Researcher: Which surface of the target does the binder cover?

Modeller: The target is a bacterial DNA-binding protein, and the binder lies across a group of helices and the neighbouring loops, where greasy patches mix with charged side chains. All structures and binding effects here come from computed models, not measurements.

Researcher: The target sequence is MDKRKEEANRWLRQAENDLKTAGDMVEKENYNWACFVCQQAAEKALKSVYILRAESSEPVHSLFYLLRGDTKKGLKGIPELQNMTREAQELDKVYIPTRYPNGIPAGIPSEFYTKEDGEKCLRMARKIVGAVKKLF

The starting design, a 76-residue minibinder, is GFSHFYEEMEGATMEELLRLLDRLFAAFRRELARERREAEERGLSSEEEEEAALELEEEFRDVMDEILERLYEASQ

Co-folded model of the target and the binder:
């Protein structure tokens, strides 16, 4: 196994660890952080594929663009995982609103996240990470 | 920056790490807002403003990843 594949596996393992942490967060009723960590896990998994293929992901954080690609930024995408676009878009909503909400520093307020939100984020992130694992 | 969070993680319990995560995000929002105000005051280009924000976010993500790693270890 070459050094690039070893690095890609480290990123994928970090994604898997983050999913376990997100699961624990749901169990402890930290739904807001569970959702955020789910987005982070999916992002690390998708970036592990870019590393595996020796392709640049730049500091792109959008799951949707990591999957689809973006010609202007030289982002090639992951053609095999196009069926995960819906999950990526949904998880992007967690990241984008908490980072740049309408000029209001809303953050990740716990009162806006329910158990159902946390469980849904877990399901979506697990699907993406599971699909990535099959590409190894 | 966010470097002081690394010292606060030392010996932190799971509960303390979760509180640290809340504080880190709040700090990131404050720093990002400050960077945007400074960029506007200095008349920076869109490219310069984006680069500064990306650098700040990289620092934030490094600290967050360390907190997540410690949270994972604490749950084992």
């Amino acid at each position: 196994m070459d050094k690039r594949k070893e690095e890609a596996n480290r990123w994928l393992r970090q994604a898997e660890n983050d999913l376990k942490t997100a699961g624990d967060m749901v169990e402890k009723e930290n739904y807001n952080w569970a959702c955020f960590v789910c987005q982070q896990a999916a992002e690390k998994a998708l970036k592990s594929v870019y590393i595996l293929r020796a392709e640049s992901s730049e500091p792109v954080h959008s799951l949707f663009y990591l999957l689809r690609g973006d010609t202007k930024k030289g982002l090639k995408g992951i053609p095999e995982l196009q069926n995960m676009t819906r999950e990526a878009q949904e998880l992007d909503k967690v990241y984008i609103p908490t980072r740049y909400p309408n000029g209001i520093p809303a953050g990740i307020p716990s009162e806006f996240y329910t158990k159902e939100d946390g469980e849904k984020c877990l399901r979506m992130a697990r699907k993406i990470v599971g699909a990535v694992k099959k590409l190894f | 920056g966010f470097s002081h969070f690394y010292e606060e993680m030392e010996g932190a319990t799971m509960e303390e790490l979760l509180r640290l995560l809340d504080r880190l995000f709040a700090a990131f929002r404050r720093e990002l807002a400050r960077e945007r105000r400074e960029a506007e005051e200095r008349g920076l280009s869109s490219e310069e403003e984006e680069e500064a924000a990306l650098e700040l976010e990289e620092e934030f993500r490094d600290v967050m990843d360390e907190i997540l790693e410690r949270l994972y270890e604490a749950s084992q």

The first round is L18V+E58D. What do those binder residues touch?

Modeller: L18, in helix 2, grazes target M25 and N30, while E58, in helix 3, has no lasting contact. Predicted affinity increases, making this the working design. V18 brushes N30 and W33, and D58 stays free. Elsewhere, binder L32 and R36 reach target P105 and G103, though binder E57 loses its salt bridge to R99. Neither mutation's own contacts explain the gain.

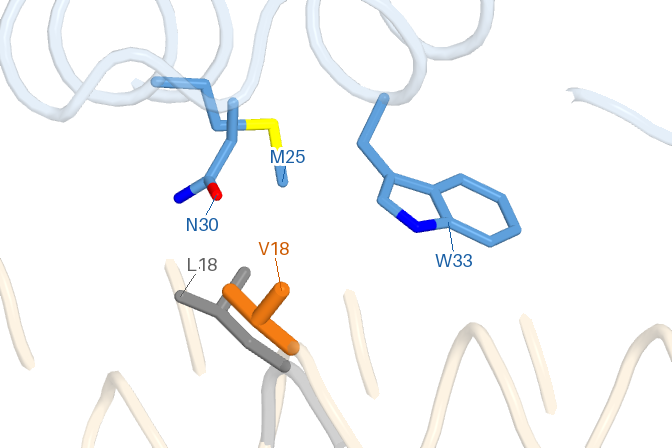
L18V near target M25, N30 and W33, with the old side chain gray, the new one orange and target residues blue. In every panel, a dashed line is a polar contact in that particular model; some don't hold up in repeat predictions, and the text doesn't count them.

Researcher: What about L68S?

Modeller: L68, in helix 3, lightly touches target D18, T21, V37 and K44. Predicted affinity decreases sharply, and no reliable binding arrangement emerges. Serine is small and polar, so the leucine probably fills space that matters more than its light contacts suggest.

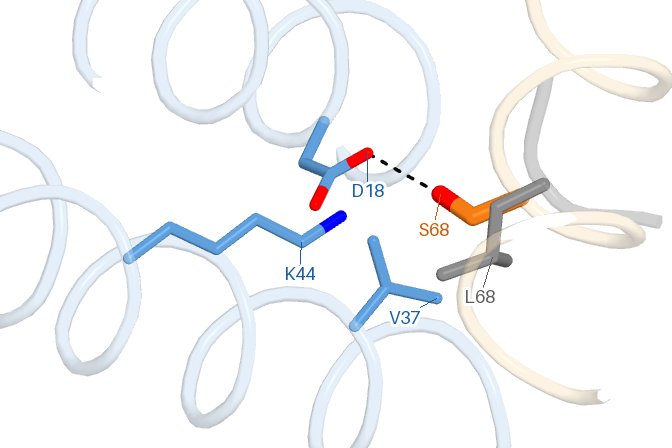
L68S near target D18, V37 and K44.

Researcher: And E50L+R61L+L71K?

Modeller: All three are in helix 3. E50 pairs with target R99, and L71 rests on T21. R61 pairs with E43, hydrogen-bonds to Q40 and Y95, and lies by H61 and the like-charged K47. There is a large decrease in predicted affinity, with no dependable placement. Lost salt bridges or a charge on a greasy contact could be responsible.

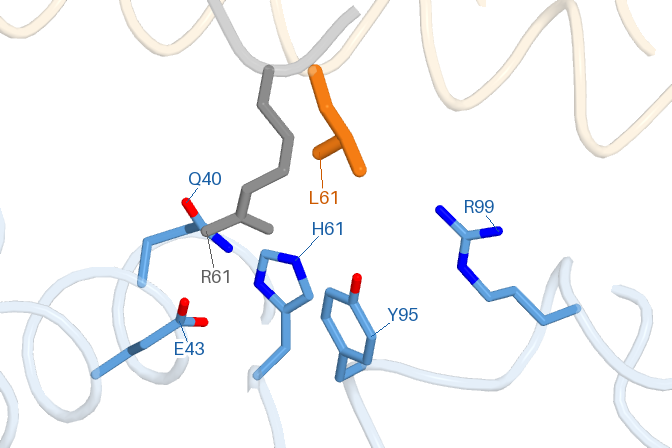
R61L with target Q40, E43, H61, Y95 and R99.

Researcher: How does A53L+D65L fare?

Modeller: In helix 3, A53 skims target T98 and D65 forms a salt bridge with K44. Predicted affinity decreases steeply, and the binder's position becomes uncertain. Leucine cannot balance the lysine's charge, a plausible cause, though the added bulk at 53 may contribute.

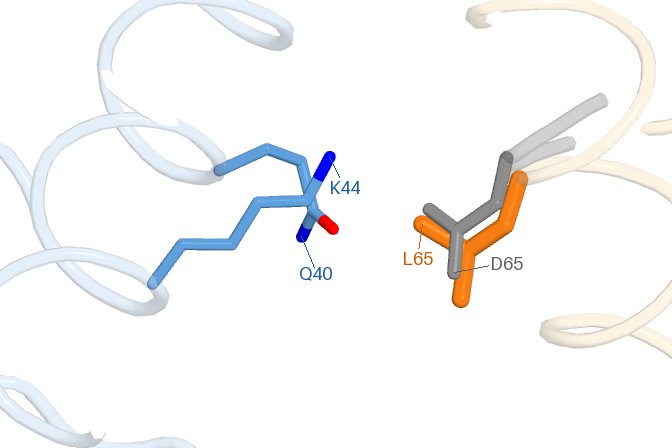
D65L beside target Q40 and K44.

Researcher: What does M14F do?

Modeller: M14, at the start of helix 2, leans on target K28. Predicted affinity increases greatly, and the working design takes on F14. The ring lies against D24, M25 and K28, and binder L68 settles onto V37. A broad, rigid side chain probably covers this patch more fully than methionine.

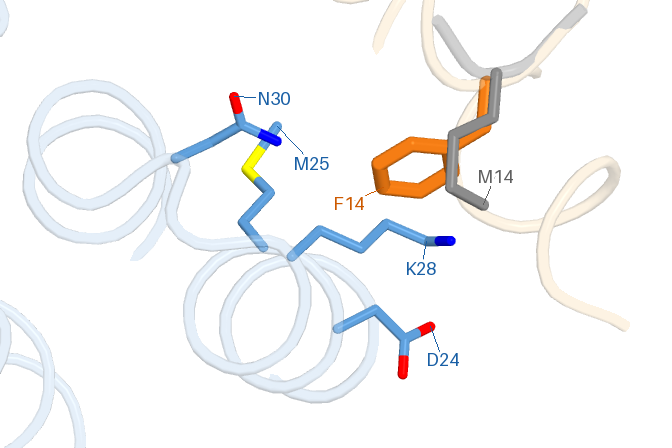
M14F with target D24, M25, K28 and N30.

Researcher: Next is F25K+L54A+R61S.

Modeller: F25, in helix 2, nestles among target W33, F36, P105, G107 and I108. L54, in helix 3, grazes P59 and R99, while R61 engages E43 and H61. The combination brings a large decrease in predicted affinity. The binder shifts, K25 meets W33 and I96, and A54 and S61 hold nothing steadily. Binder F28 and L32 also leave P105, so the damage appears widespread.

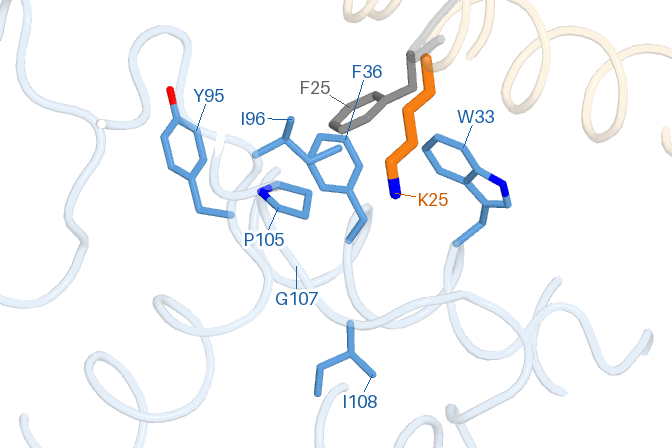
F25K with target W33, F36, I96 and P105.

Researcher: What happens with F14Y+L54E+L71M?

Modeller: F14 covers target D24, M25 and K28, L54 skims P59 and R99, and L71 rests on T21. Predicted affinity decreases, even though E54 pairs with R99 and M71 adds M25. Y14 keeps K28 and hydrogen-bonds to N30 but leaves D24 and M25. That lost coverage may outweigh the gains, though no mutation is isolated.

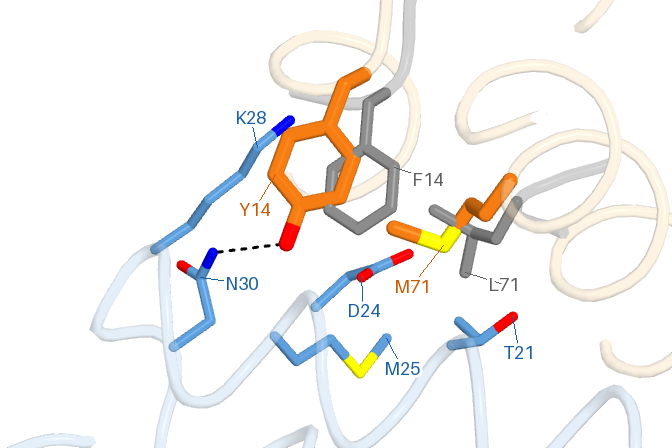
F14Y+L71M with target T21, D24, M25, K28 and N30.

Researcher: And F25Q+R36A?

Modeller: F25 sits between target W33, F36 and the P105 loop, and R36, also in helix 2, touches I104. Predicted affinity is essentially unchanged, so the working design stays. A36 loses contact, while Q25 keeps W33 and hydrogen-bonds to the A106 backbone. That bond may help offset the missing ring.

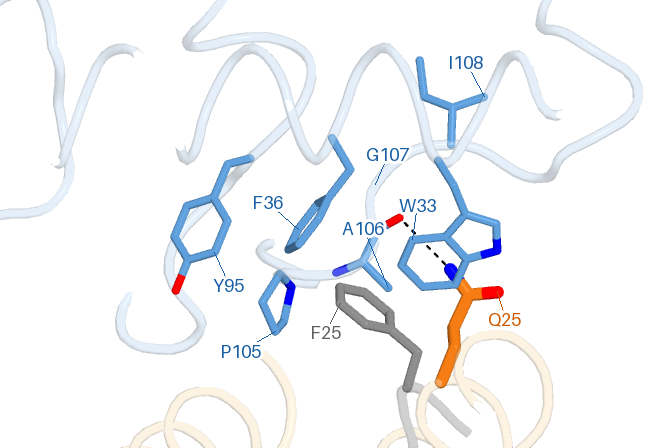
F25Q with target W33, F36, P105 and A106.

Researcher: What about L21Y+E57S?

Modeller: L21, in helix 2, presses against target W33, and E57, in helix 3, hydrogen-bonds to Y95 and T98. Here predicted affinity decreases markedly. Y21 touches M25 and W33, but S57 merely brushes P97, and binder F28 and L32 lose P105. Serine is probably too short to hold the loop, although the bulkier tyrosine could also displace the binder.

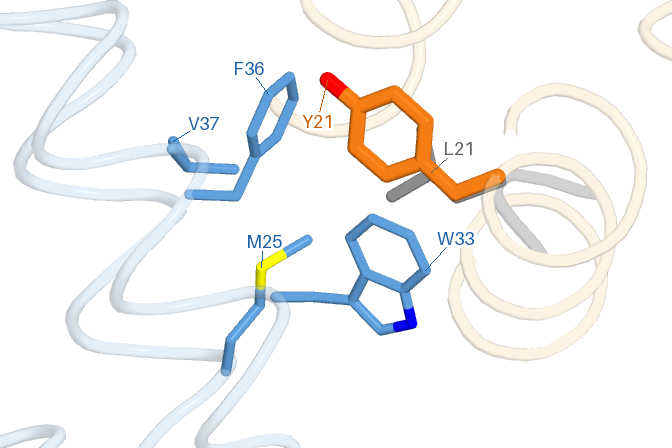
L21Y with target M25, W33, F36 and V37.

Researcher: Then A53L+R61M+L68Q?

Modeller: A53 skims target T98, R61 engages E43 and H61, and L68 lies against V37 and Q40. The decrease in predicted affinity is large. L53 still only skims T98, M61 grazes Q40, and Q68 trades its packing for a hydrogen bond to D18. A polar residue at 68 is a likely contributor, given the serine result.

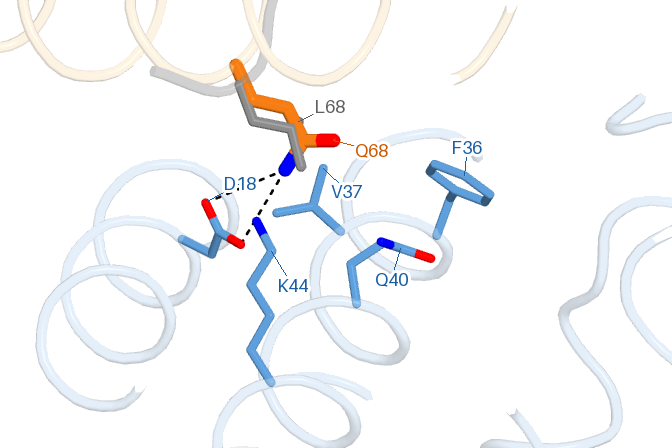
L68Q with target D18, V37, Q40 and K44.

Researcher: What does L68R do alone?

Modeller: It replaces the leucine against target V37 and Q40, and predicted affinity decreases strongly. Yet R68 keeps those neighbours, hydrogen-bonds to Q40 and forms a salt bridge with D18. Burying a charge close to the positive K44 probably costs more than those bonds return.

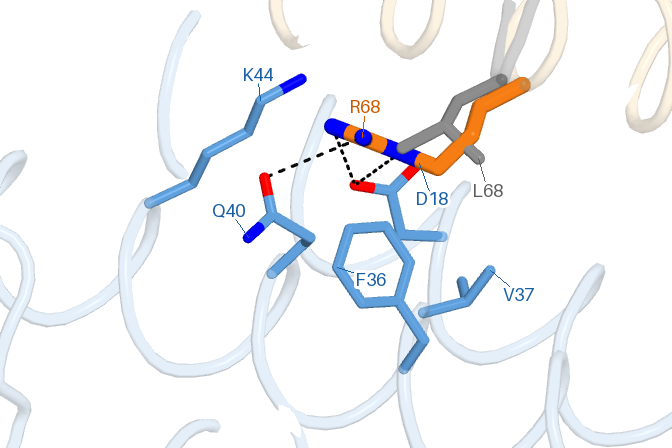
L68R with target D18, V37, Q40 and K44.

Researcher: How about L21V+L54P+R61V?

Modeller: L21 contacts target W33, L54 grazes P59 and R99, and R61 engages E43 and H61. Predicted affinity decreases heavily, leaving no trustworthy model of the complex. Proline disrupts helical hydrogen bonding and valine is a poor helix former, so the binder's own structure may suffer.

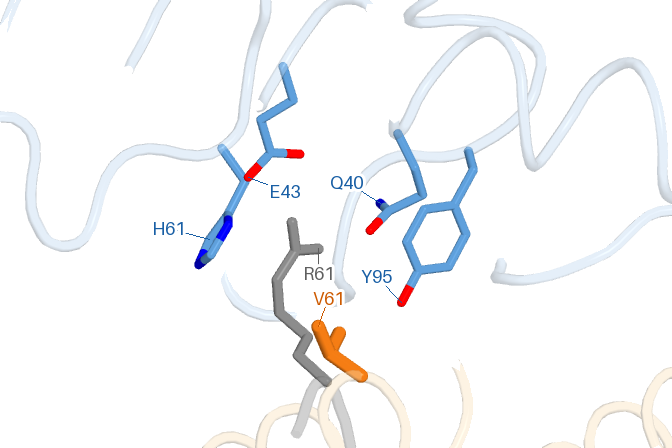
R61V with target Q40, E43, H61 and Y95.

Researcher: Next comes F2L+D22N+F25Q.

Modeller: F2 is in a loop with no lasting target contact. D22, in helix 2, touches and hydrogen-bonds to target W33, and F25 lies between W33, F36 and the P105 loop. An increase in predicted affinity makes this the working design. L2 stays free, N22 keeps the W33 bond, and Q25 touches W33 while bonding to the A106 backbone. Binder R29 gains a backbone bond to G107, as do R36 and E57 to T98. This network may explain the gain, and could be why the earlier Q25 variant, lacking R36, only broke even.

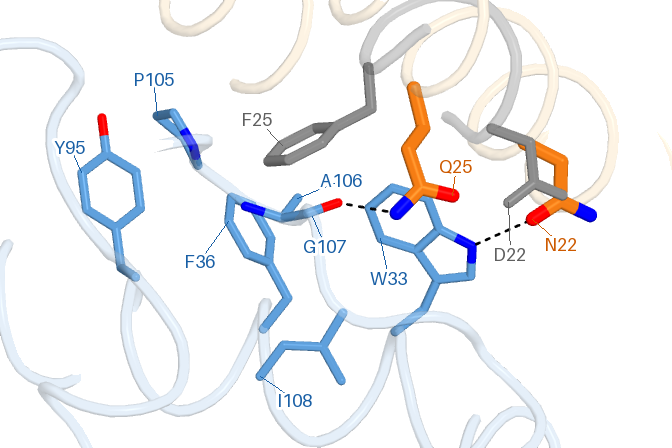
D22N+F25Q with target W33, P105, A106 and G107.

Researcher: And R61L by itself?

Modeller: R61 now pairs with target E43, bonds to H61 and Y95, and sits near K47. Predicted affinity holds about level, and the working design keeps arginine. L61 touches only Y95. Relief from K47's repulsion may balance the lost bonds, so the earlier decreases cannot simply be blamed on losing R61.

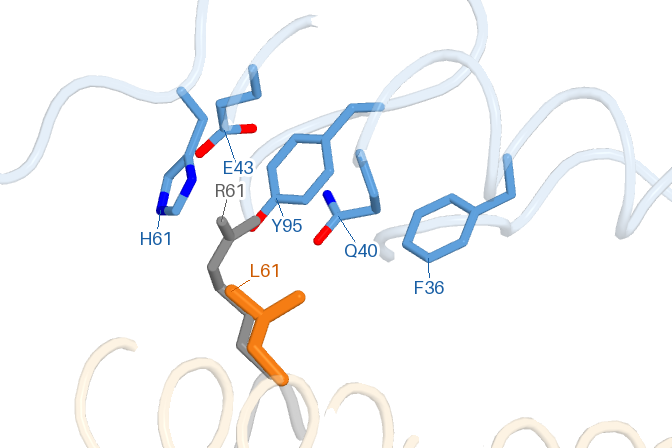
R61L with target Q40, E43, H61 and Y95.

Researcher: What about L68Y?

Modeller: L68 rests against target V37. With tyrosine, predicted affinity decreases sharply and the binder has no convincing placement. The ring and its hydroxyl probably overfill a space suited to leucine.

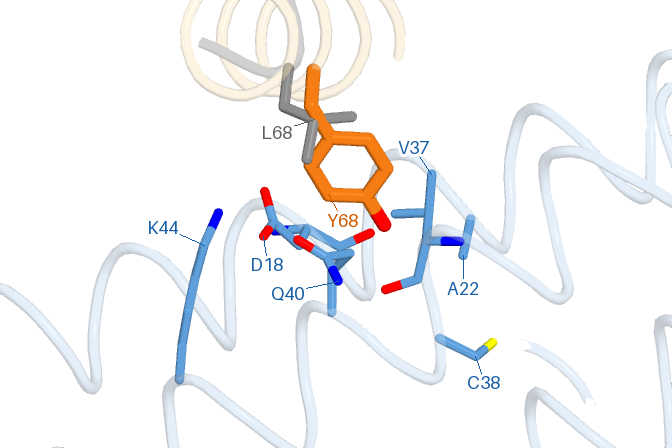
L68Y, laid onto the earlier design's pose, near target D18, V37, Q40 and K44.

Researcher: How does E15D+S75K compare?

Modeller: E15, in helix 2, pairs with target K28, and S75, at the end of helix 3, hydrogen-bonds to D24. Little changes in predicted affinity, and neither mutation is kept. D15 preserves the salt bridge, while K75 lies against D24 without forming one. These edge positions seem tolerant.

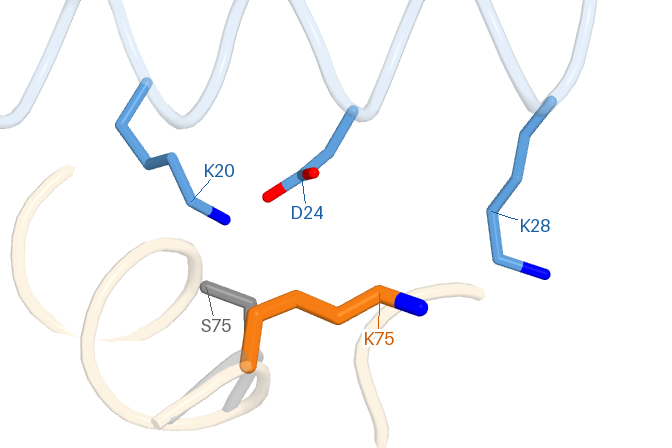
S75K with target K20, D24 and K28.

Researcher: And F28M?

Modeller: Binder F28, in helix 2, lies against target I104 and P105. Predicted affinity decreases. M28 makes no lasting contact, binder R29 leaves I104, and R36 and E57 lose their bonds to the T98 backbone. The rigid ring probably steadies the loop for its neighbours.

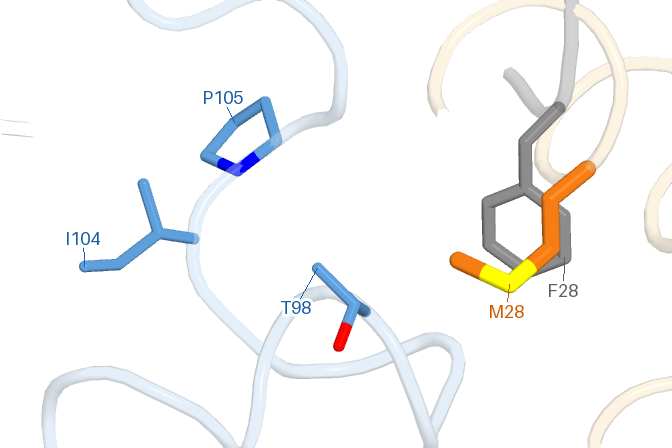
F28M with target T98, I104 and P105.

Researcher: What happens with V18T+N22W+R29L?

Modeller: Along helix 2, V18 touches target N30, N22 bonds to W33, and R29 contacts I104 and the G107 backbone. Predicted affinity decreases substantially. T18 only brushes N30, W22 lies against N32 and W33, and L29 meets A106. Binder Q25 and R36 lose their backbone bonds to A106 and T98, suggesting that greasy contacts replace this network poorly.

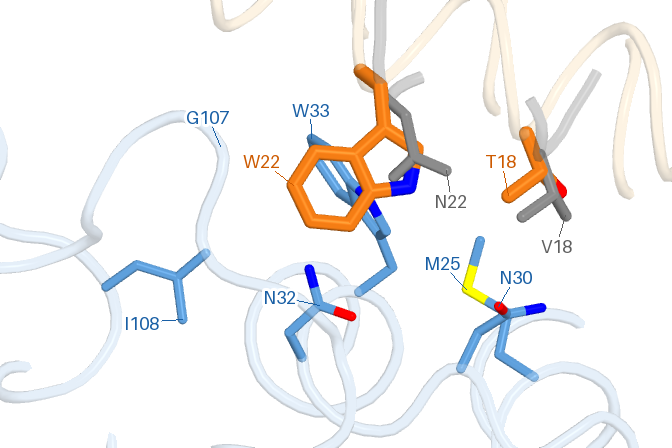
V18T+N22W with target N30, N32 and W33.

Researcher: Which design comes out best overall?

Modeller: The one carrying F2L+M14F+L18V+D22N+F25Q+E58D, with a confidently modelled interface and a large increase in predicted affinity over the start. Its sequence is GLSHFYEEMEGATFEELVRLLNRLQAAFRRELARERREAEERGLSSEEEEEAALELEDEFRDVMDEILERLYEASQ

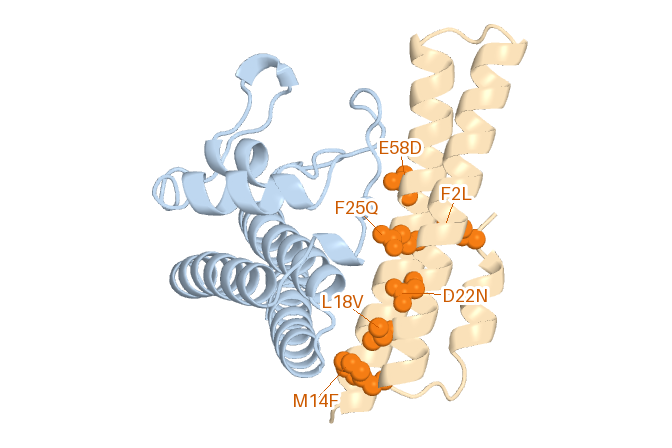
The final complex, with the target pale blue, the binder pale orange and side chains that differ from the start as orange spheres.

Researcher: So what does this target want from a binder?

Modeller: The predictions favor well-fitted hydrophobic side chains beside hydrogen bonds to the target's loop. Single mutations give the clearest support for phenylalanine at binder position 14 over target D24, M25 and K28, phenylalanine at 28 against I104 and P105, and leucine at 68 against V37.

Combined mutations suggest keeping L21 and N22 at target W33, and an acid at 65 facing K44. They also favor polar side chains long enough to reach the loop backbone: Q25 to A106, R29 to G107, and R36 and E57 to T98. Positions 15, 61 and 75 allow some change.

The predictions argue against polar, charged or oversized residues at 68, methionine at 28, and probably proline within helix 3. They also warn against trading close packing for a new hydrogen bond or salt bridge on the assumption that it must help.